Student: The target is S-adenosylmethionine decarboxylase proenzyme from Actinomyces, or possibly one domain of it: MSAVSLCSVSYKISGAEPHALNDLPTVESILLDAAWEAGLTAVSTAHHRFEPQGLSAVIILSESHIAAHTWPESGDGYVTLTSCRTLTPAQIEAVGEMVRRRLRARHVISSGTTL

The starting design is a 77-residue minibinder: SDPETEATREKLKALIKAYEESGGSRVVLLQVMRYGPKLLREAEESPFAESPELKRVIAEGERVLKEAEEQAARDAQ

The two are predicted to dock like this:
């Protein structure tokens, strides 16, 4: 039996490109890349498209999940990652920068908790 | 082997396992196709590429990547 850590990291996205926030393939690729950075493999996915715009998307990962929720009308979004692996500060930063770049966001800030 | 080769081998094994267990779920196919080629290239370029275990993982990874690409193409129909 191992002392499994629970790591939860949230990313708050502001000033992002509305079209990117509303593009499911873009959002899914971001979630897959973030999960890959955490060393996690995918199992399944679900999503919902809101009218007139906006997405909720989740990828179930091996013993974990990652999700995004977007508001294209204001350029806002959130990404949440729960992991049985602790992310280093460098990994948390790298994921945040990738998200910022892909979404052309003005700001992406993060906060994490390890239990 | 060295830490880089071990990391690559373990990542390939994780993708293979995810594919085998998923039954071809779309998101797993995408993950395989997104990361598989780079991992295979890294494994083939390793100083330890002659290792029997690494050769076996490369062969399985190549099969899985080909199958994932074929399934993704069928699903796009």
């Amino acid at each position: 039996m191992s002392a499994v850590s629970l790591c939860s990291v949230s990313y708050k996205i502001s000033g992002a490109e509305p079209h990117a926030l509303n593009d499911l393939p873009t959002v899914e690729s971001i979630l897959l890349d973030a999960a890959w950075e955490a060393g996690l493999t995918a199992v399944s996915t679900a999503h919902h498209r809101f009218e007139p715009q906006g997405l909720s998307a989740v990828i179930i990962l091996s013993e974990s999940h990652i999700a995004a929720h977007t508001w294209p009308e204001s350029g806002d979004g959130y990404v949440t990652l729960t992991s049985c692996r602790t992310l280093t500060p460098a990994q948390i930063e790298a994921v945040g920068e990738m998200v910022r770049r892909r979404l052309r966001a003005r700001h992406v800030i993060s906060s994490g908790t390890t239990l | 082997s060295d830490p880089e080769t071990e990391a690559t081998r373990e990542k390939l094994k994780a993708l293979i396992k995810a594919y085998e267990e998923s039954g071809g779920s779309r998101v797993v196919l995408l993950q395989v196709m997104r990361y598989g080629p780079k991992l295979l290239r890294e494994a083939e370029e390793s100083p330890f590429a002659e290792s029997p275990e690494l050769k076996r993982v490369i062969a399985e990874g190549e099969r899985v990547l080909k199958e994932a690409e074929e399934q993704a193409a069928r699903d796009a129909q």

Where do they meet?

Tutor: The structures and binding outcomes here are computational estimates, and none has been measured. The target offers a helical face carrying E28, L32, D33 and W36, beside loop and strand residues L40 to T45 and I59. The binder rests its second helix there, with support from its first.

Student: The first trial swaps the binder's L to I at position 15, R to Y at 34 and L to F at 39. Both leucines touch the target's W36, and R34 pairs with its D33, near R102. With only these differences, would binding stay the same?

Tutor: No, it is predicted to fall sharply, with no reliable pose. Losing the salt bridge or reshaping the packing around W36 could be responsible. We keep the starting design.

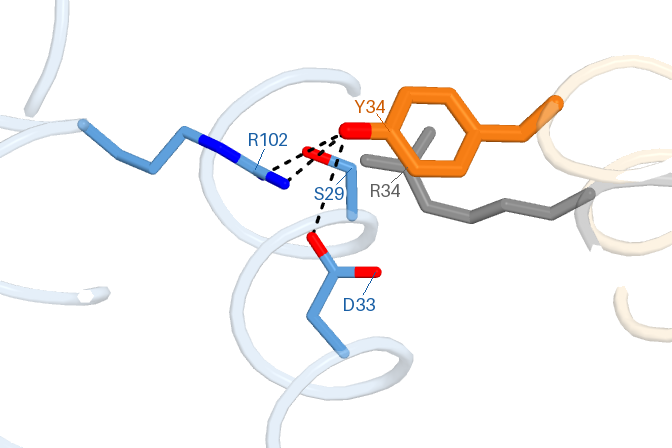
R to Y at binder position 34 near target S29, D33 and R102, with the old side chain gray, the new one orange and target residues blue. In every panel, a dashed line is a polar contact in that particular model; the discussion ignores those that don't recur across predictions.

Student: Tell me whether S to T at position 25, R to G at 34 and L to V at 39 affect binding. S25, in a binder loop, hydrogen-bonds to the backbone of target V43; R34 meets D33, and L39 meets W36.

Tutor: They seem to: predicted binding is much weaker, and the binder finds no convincing placement. Glycine removes the charge and may loosen the helix, while valine has less reach toward W36.

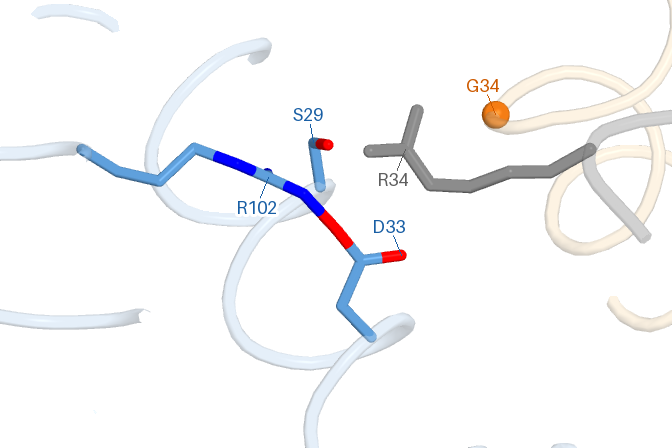
R to G at position 34, near target S29, D33 and R102.

Student: Would I regret ordering L to M at position 15, V to L at 28 and L to W at 39? The leucines flank target W36, and V28 rests on target A42 and V43.

Tutor: Probably; modelled binding gets far worse, without a dependable pose. The larger side chains at 28 and 39 may crowd the interface, but neither is tested alone.

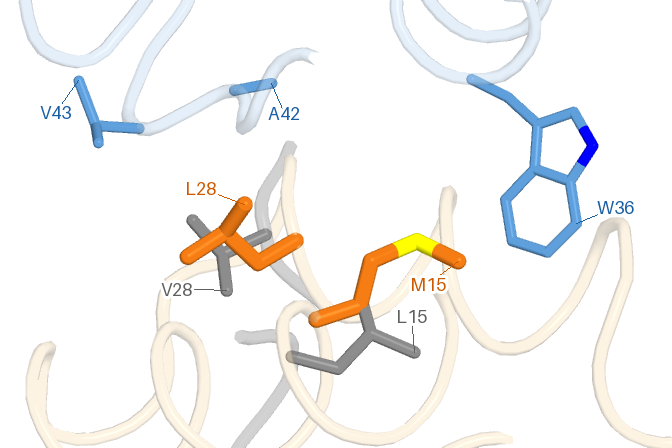
V to L at position 28 and L to M at 15, with target W36, A42 and V43.

Student: In the binder's second helix, L30 only grazes target E28 and L32, while Y35 lies against D33 and W36 and hydrogen-bonds to D33. With L to K at position 30 and Y to Q at 35, would binding hold steady?

Tutor: No, it is expected to increase. K30 forms a salt bridge with E28, hydrogen-bonds to S29 and the P25 backbone, and lies along S29 and L32. Q35 touches and hydrogen-bonds to W36, though binder R34 loses its packing on D33. Flexible polar side chains plausibly suit this partly polar face, but I can't divide the credit. Both swaps enter the best design so far.

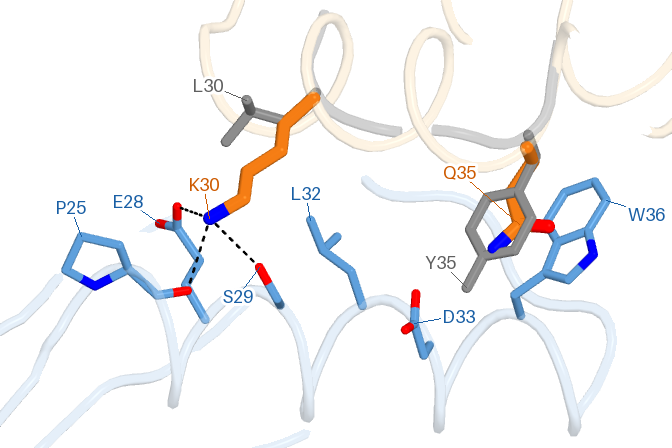
L to K at position 30 and Y to Q at 35, with target P25, E28, S29, L32, D33 and W36.

Student: Do A to E at position 18 and R to F at 26 affect binding? A18, in the first helix, touches target T41, and R26 pairs with target E28.

Tutor: Apparently: predicted binding weakens greatly, and no pose is trustworthy. Glutamate may fit poorly in alanine's small space, and phenylalanine cannot make the salt bridge.

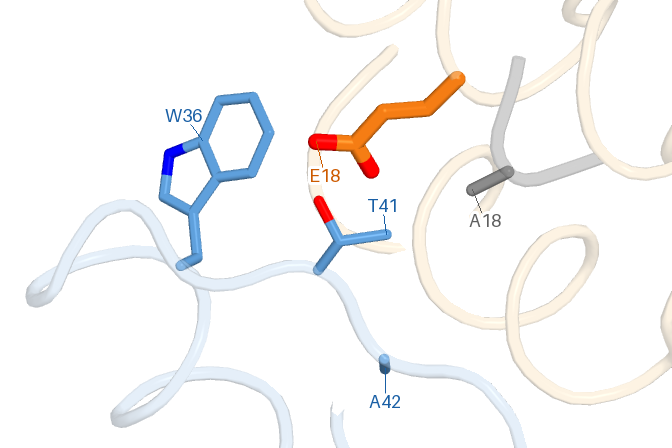
A to E at position 18, near target W36, T41 and A42.

Student: Is L to F at both positions 15 and 39 an order I'd regret? Each leucine sits against target W36.

Tutor: Likely so; computed binding is far poorer, with no settled pose. Aromatic rings can stack with tryptophan, but these may be too bulky for the available space.

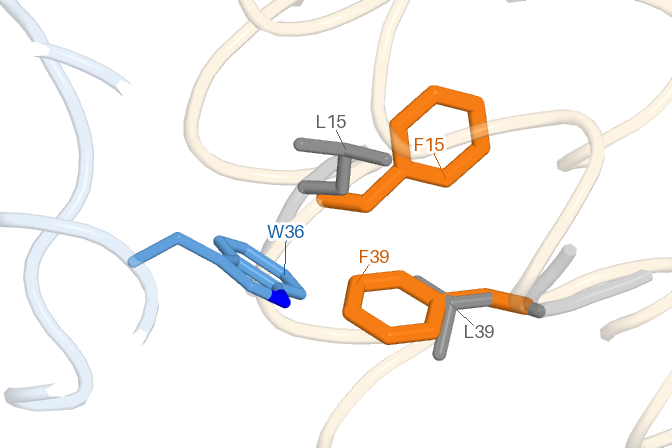
L to F at positions 15 and 39 around target W36, with the variant laid onto the earlier design's pose.

Student: K11, in the first helix, also rests on target W36. If K to F at position 11 were the only difference from the best design so far, would binding remain the same?

Tutor: No, the prediction drops steeply and gives no credible pose. Here a single swap is responsible. Lysine's flexible carbon chain can lie along a ring while its charge stays in water, which phenylalanine presumably cannot mimic.

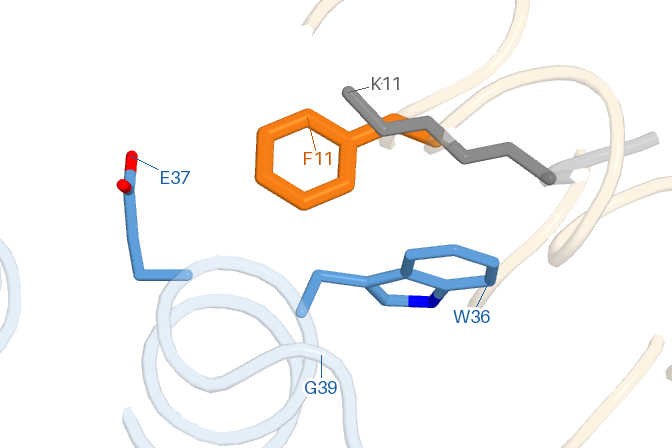
K to F at position 11, near target W36, E37 and G39.

Student: Tell me whether S to Y at position 25 and Q to T at 31 matter. S25 bonds to the target's V43 backbone. Q31 touches L32, W36 and T41 and hydrogen-bonds to the backbone of L40 and A42.

Tutor: They seem to: modelled binding weakens greatly. Y25 makes no lasting contact, and T31 touches only W36, probably being too short to reach the loop backbone. Binder K11, A18 and R26 lose their contacts too, although V27 gains target V43 and R34 regains packing on D33.

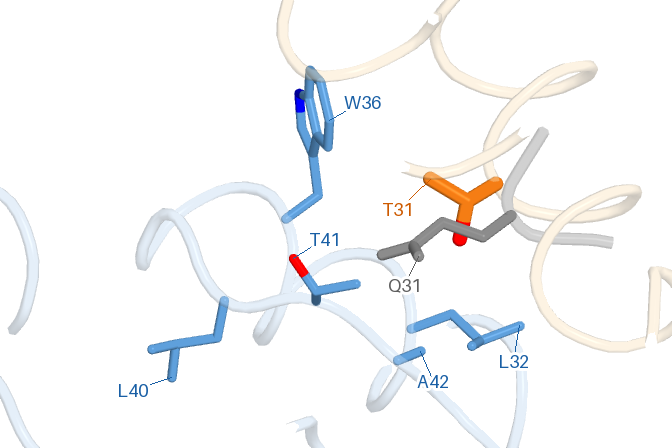
Q to T at position 31, with target L32, W36, L40, T41 and A42.

Student: Would I regret K to Y at position 30, Q to N at 31 and Q to R at 35? K30 spans target P25, E28, S29 and L32, Q31 grips the loop backbone, and Q35 bonds to W36.

Tutor: Probably; binding is predicted to be far worse. Y30 packs against S29 and L32 and bonds to D33, while R35 pairs with D33 and touches W36. But N31 merely brushes W36, and binder K11, A18 and V28 lose contacts. Shortening residue 31 again coincides with losing the backbone bonds, suggesting that glutamine's length matters.

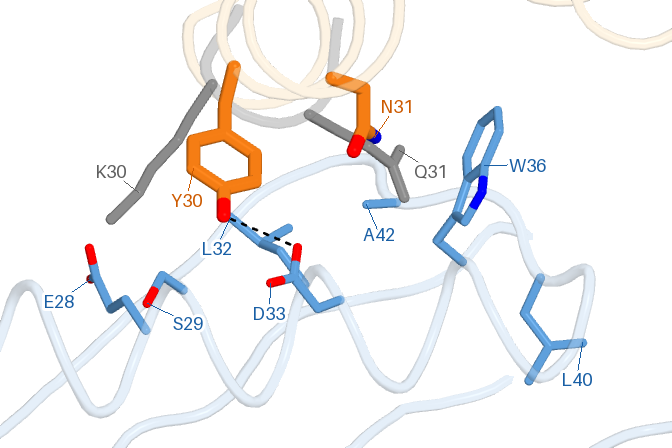
K to Y at position 30 and Q to N at 31, with target E28, S29, L32, D33, W36, L40 and A42.

Student: Take A to E at position 18, V to E at 27 and Q to I at 35. A18 touches target T41, Q35 bonds to W36, and V27 nestles among L32, A42, S44, T45 and I59. Would binding be unchanged?

Tutor: No, it is expected to decrease greatly, with no clear placement. Burying a charge in the largely nonpolar pocket around residue 27 is a likely cost, though the other swaps may contribute.

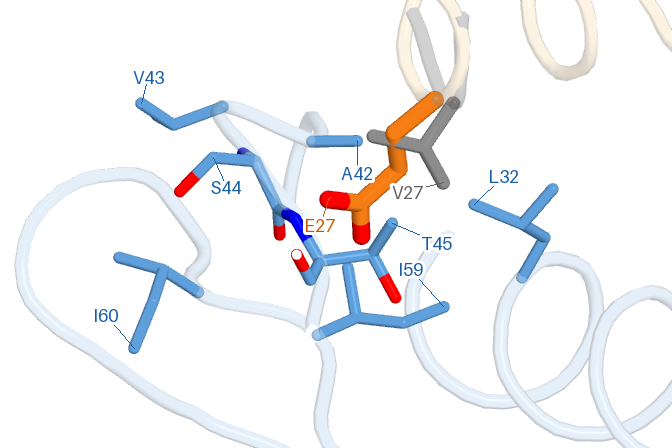
V to E at position 27 among target L32, A42, S44, T45 and I59, with the variant laid onto the earlier design's pose.

Student: Does K to E at position 30 alone affect binding? The lysine pairs with target E28, bonds to P25 and S29, and touches L32.

Tutor: It doesn't appear to; the prediction is about the same. E30 keeps the L32 contact but loses those bonds and sits near the like-charged E28. The contacts don't explain this tolerance, which suggests that lysine's salt bridge is dispensable. K30 stays.

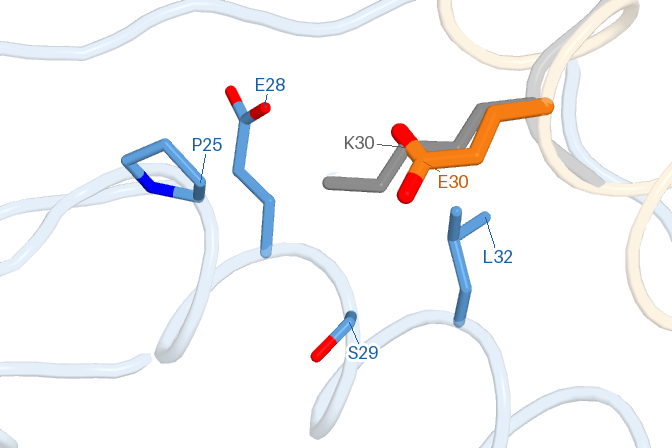
K to E at position 30, with target P25, E28, S29 and L32.

Student: Is V to I at position 27 something I'd regret ordering? The valine occupies that pocket of target L32, A42, S44, T45 and I59.

Tutor: No, it improves predicted binding. Isoleucine keeps those neighbors, and its extra carbon probably fills the pocket more snugly. Elsewhere, binder R34 gains a hydrogen bond to S29 and Q31 loses contact with W36. I27 joins the best design so far.

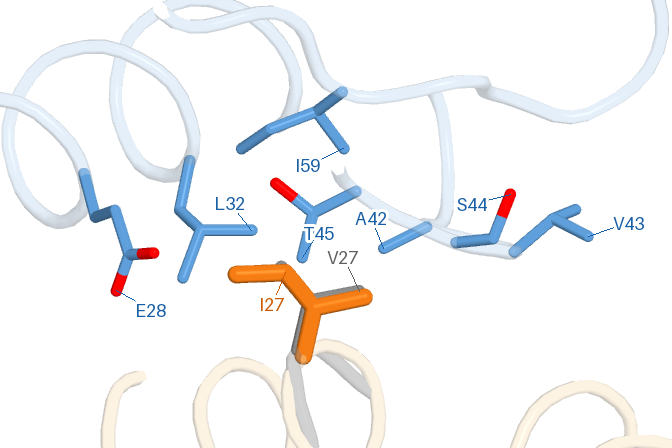
V to I at position 27, with target E28, L32, A42, S44, T45 and I59.

Student: I27 sits in that pocket, and Q35 now hydrogen-bonds to target D33 and W36. With I to S at position 27 and Q to T at 35, would binding remain the same?

Tutor: No, computed binding falls a long way, and the pose is uncertain. Serine probably leaves the pocket underfilled, and threonine may not reach glutamine's partners.

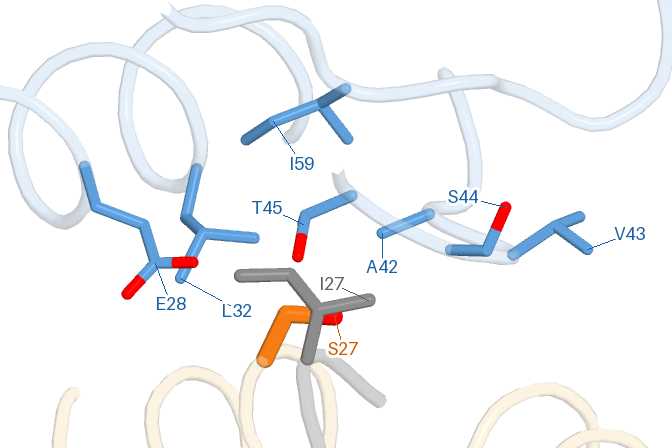
I to S at position 27, with target E28, L32, A42, S44, T45 and I59.

Student: Tell me whether K to E at position 17, S to N at 25 and R to E at 56 affect binding. S25 bonds to the target's V43 backbone; K17 and R56, in the first and third helices, have no consistent target contact.

Tutor: They seem to: predicted binding improves. Both glutamates stay off the interface, and N25 only skims V43 and S44, without serine's bond. The contacts don't account for the gain; overall charge or loop shape might. All three enter the best design so far.

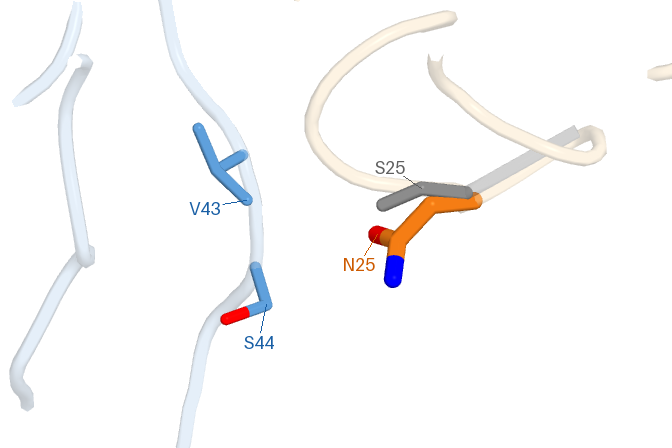
S to N at position 25, near target V43 and S44.

Student: Would I regret A to L at position 14, R to N at 26 and Q to H at 31? A14 grazes target T41, R26 pairs with E28, and Q31 touches L32 and T41 while bonding to the loop backbone.

Tutor: Probably; expected binding is far worse, with no reliable pose. Asparagine lacks the charge to pair with E28, histidine may miss the backbone bonds, and leucine may crowd T41.

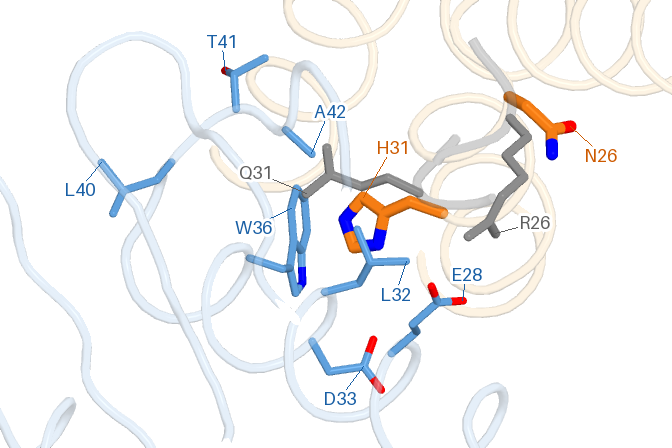
Q to H at position 31 and R to N at 26, with target E28, L32, D33, W36, L40, T41 and A42.

Student: K30 meets target P25, E28, S29 and L32, and Q35 bonds to D33 and W36. If K to Y at position 30 and Q to F at 35 were the only differences, would binding hold steady?

Tutor: No, it is predicted to decrease. Y30 lies against S29, L32 and D33 and bonds to D33, while F35 packs on D33 and W36 without hydrogen bonds. Binder N25 and Q31 gain backbone bonds, but I27 loses E28 and I59, and V28 loses V43. The rings may nudge the helix away from the pocket.

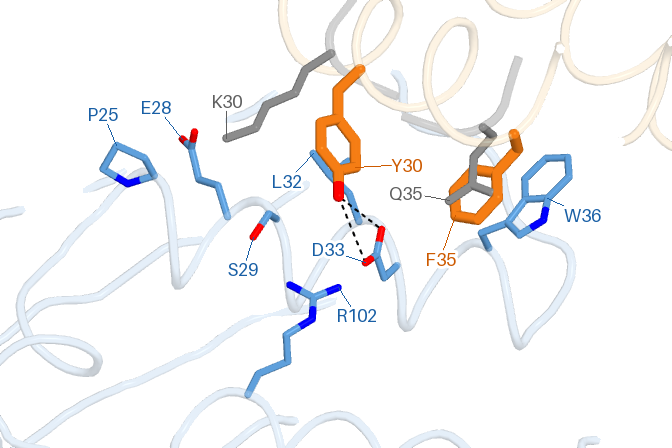
K to Y at position 30 and Q to F at 35, with target P25, E28, S29, L32, D33 and W36.

Student: Do L to M at position 15, R to E at 26 and K to A at 30 affect binding? L15 touches target W36, and both R26 and K30 pair with E28.

Tutor: They appear to: modelled binding weakens greatly, leaving no convincing pose. Both salt bridges to E28 become impossible, and E26 may repel it. Since position 30 tolerates a charge reversal, I suspect 26 more, though methionine or alanine could also cost packing.

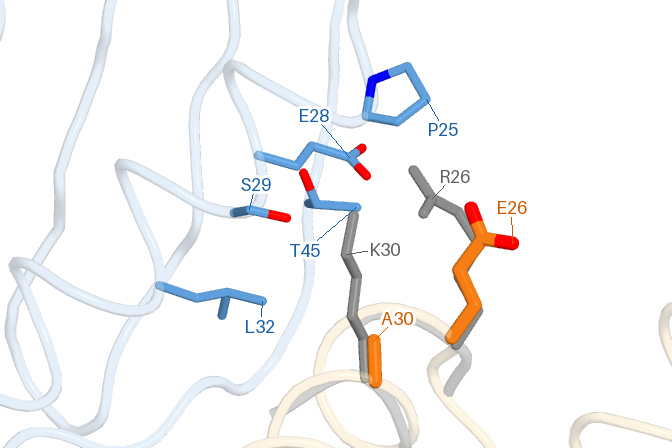
K to A at position 30 and R to E at 26 near target P25, E28, S29, L32 and T45, with the variant laid onto the earlier design's pose.

Student: Which design is best overall?

Tutor: The one carrying E17, N25, I27, K30, Q35 and E56. It has a confidently modelled interface and is predicted to bind far better than the start: SDPETEATREKLKALIEAYEESGGNRIVLKQVMRQGPKLLREAEESPFAESPELKEVIAEGERVLKEAEEQAARDAQ

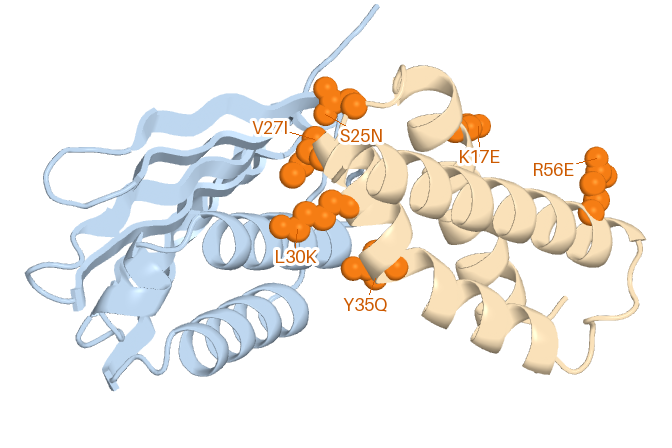
The final complex, with the target pale blue, the binder pale orange and side chains that differ from the start as orange spheres.

Student: So what does this target want from a binder?

Tutor: The predictions favor isoleucine at binder position 27, filling the pocket by target L32, A42 and I59, and glutamine at 31, reaching the L40 and A42 backbone. Around target W36, they favor K11, L15 and L39, with a polar Q35. Small A18 and V28 fit against target T41 to V43, while R26 and R34 complement E28 and D33. Position 30 accepts lysine or glutamate, both touching L32.

They disfavor added aromatic bulk around W36, charged or small polar residues at 27, shorter side chains at 31 and losing either interface arginine. The evidence is firmest for isoleucine at 27 and against phenylalanine at 11; most of the rest comes from combined swaps and is less certain.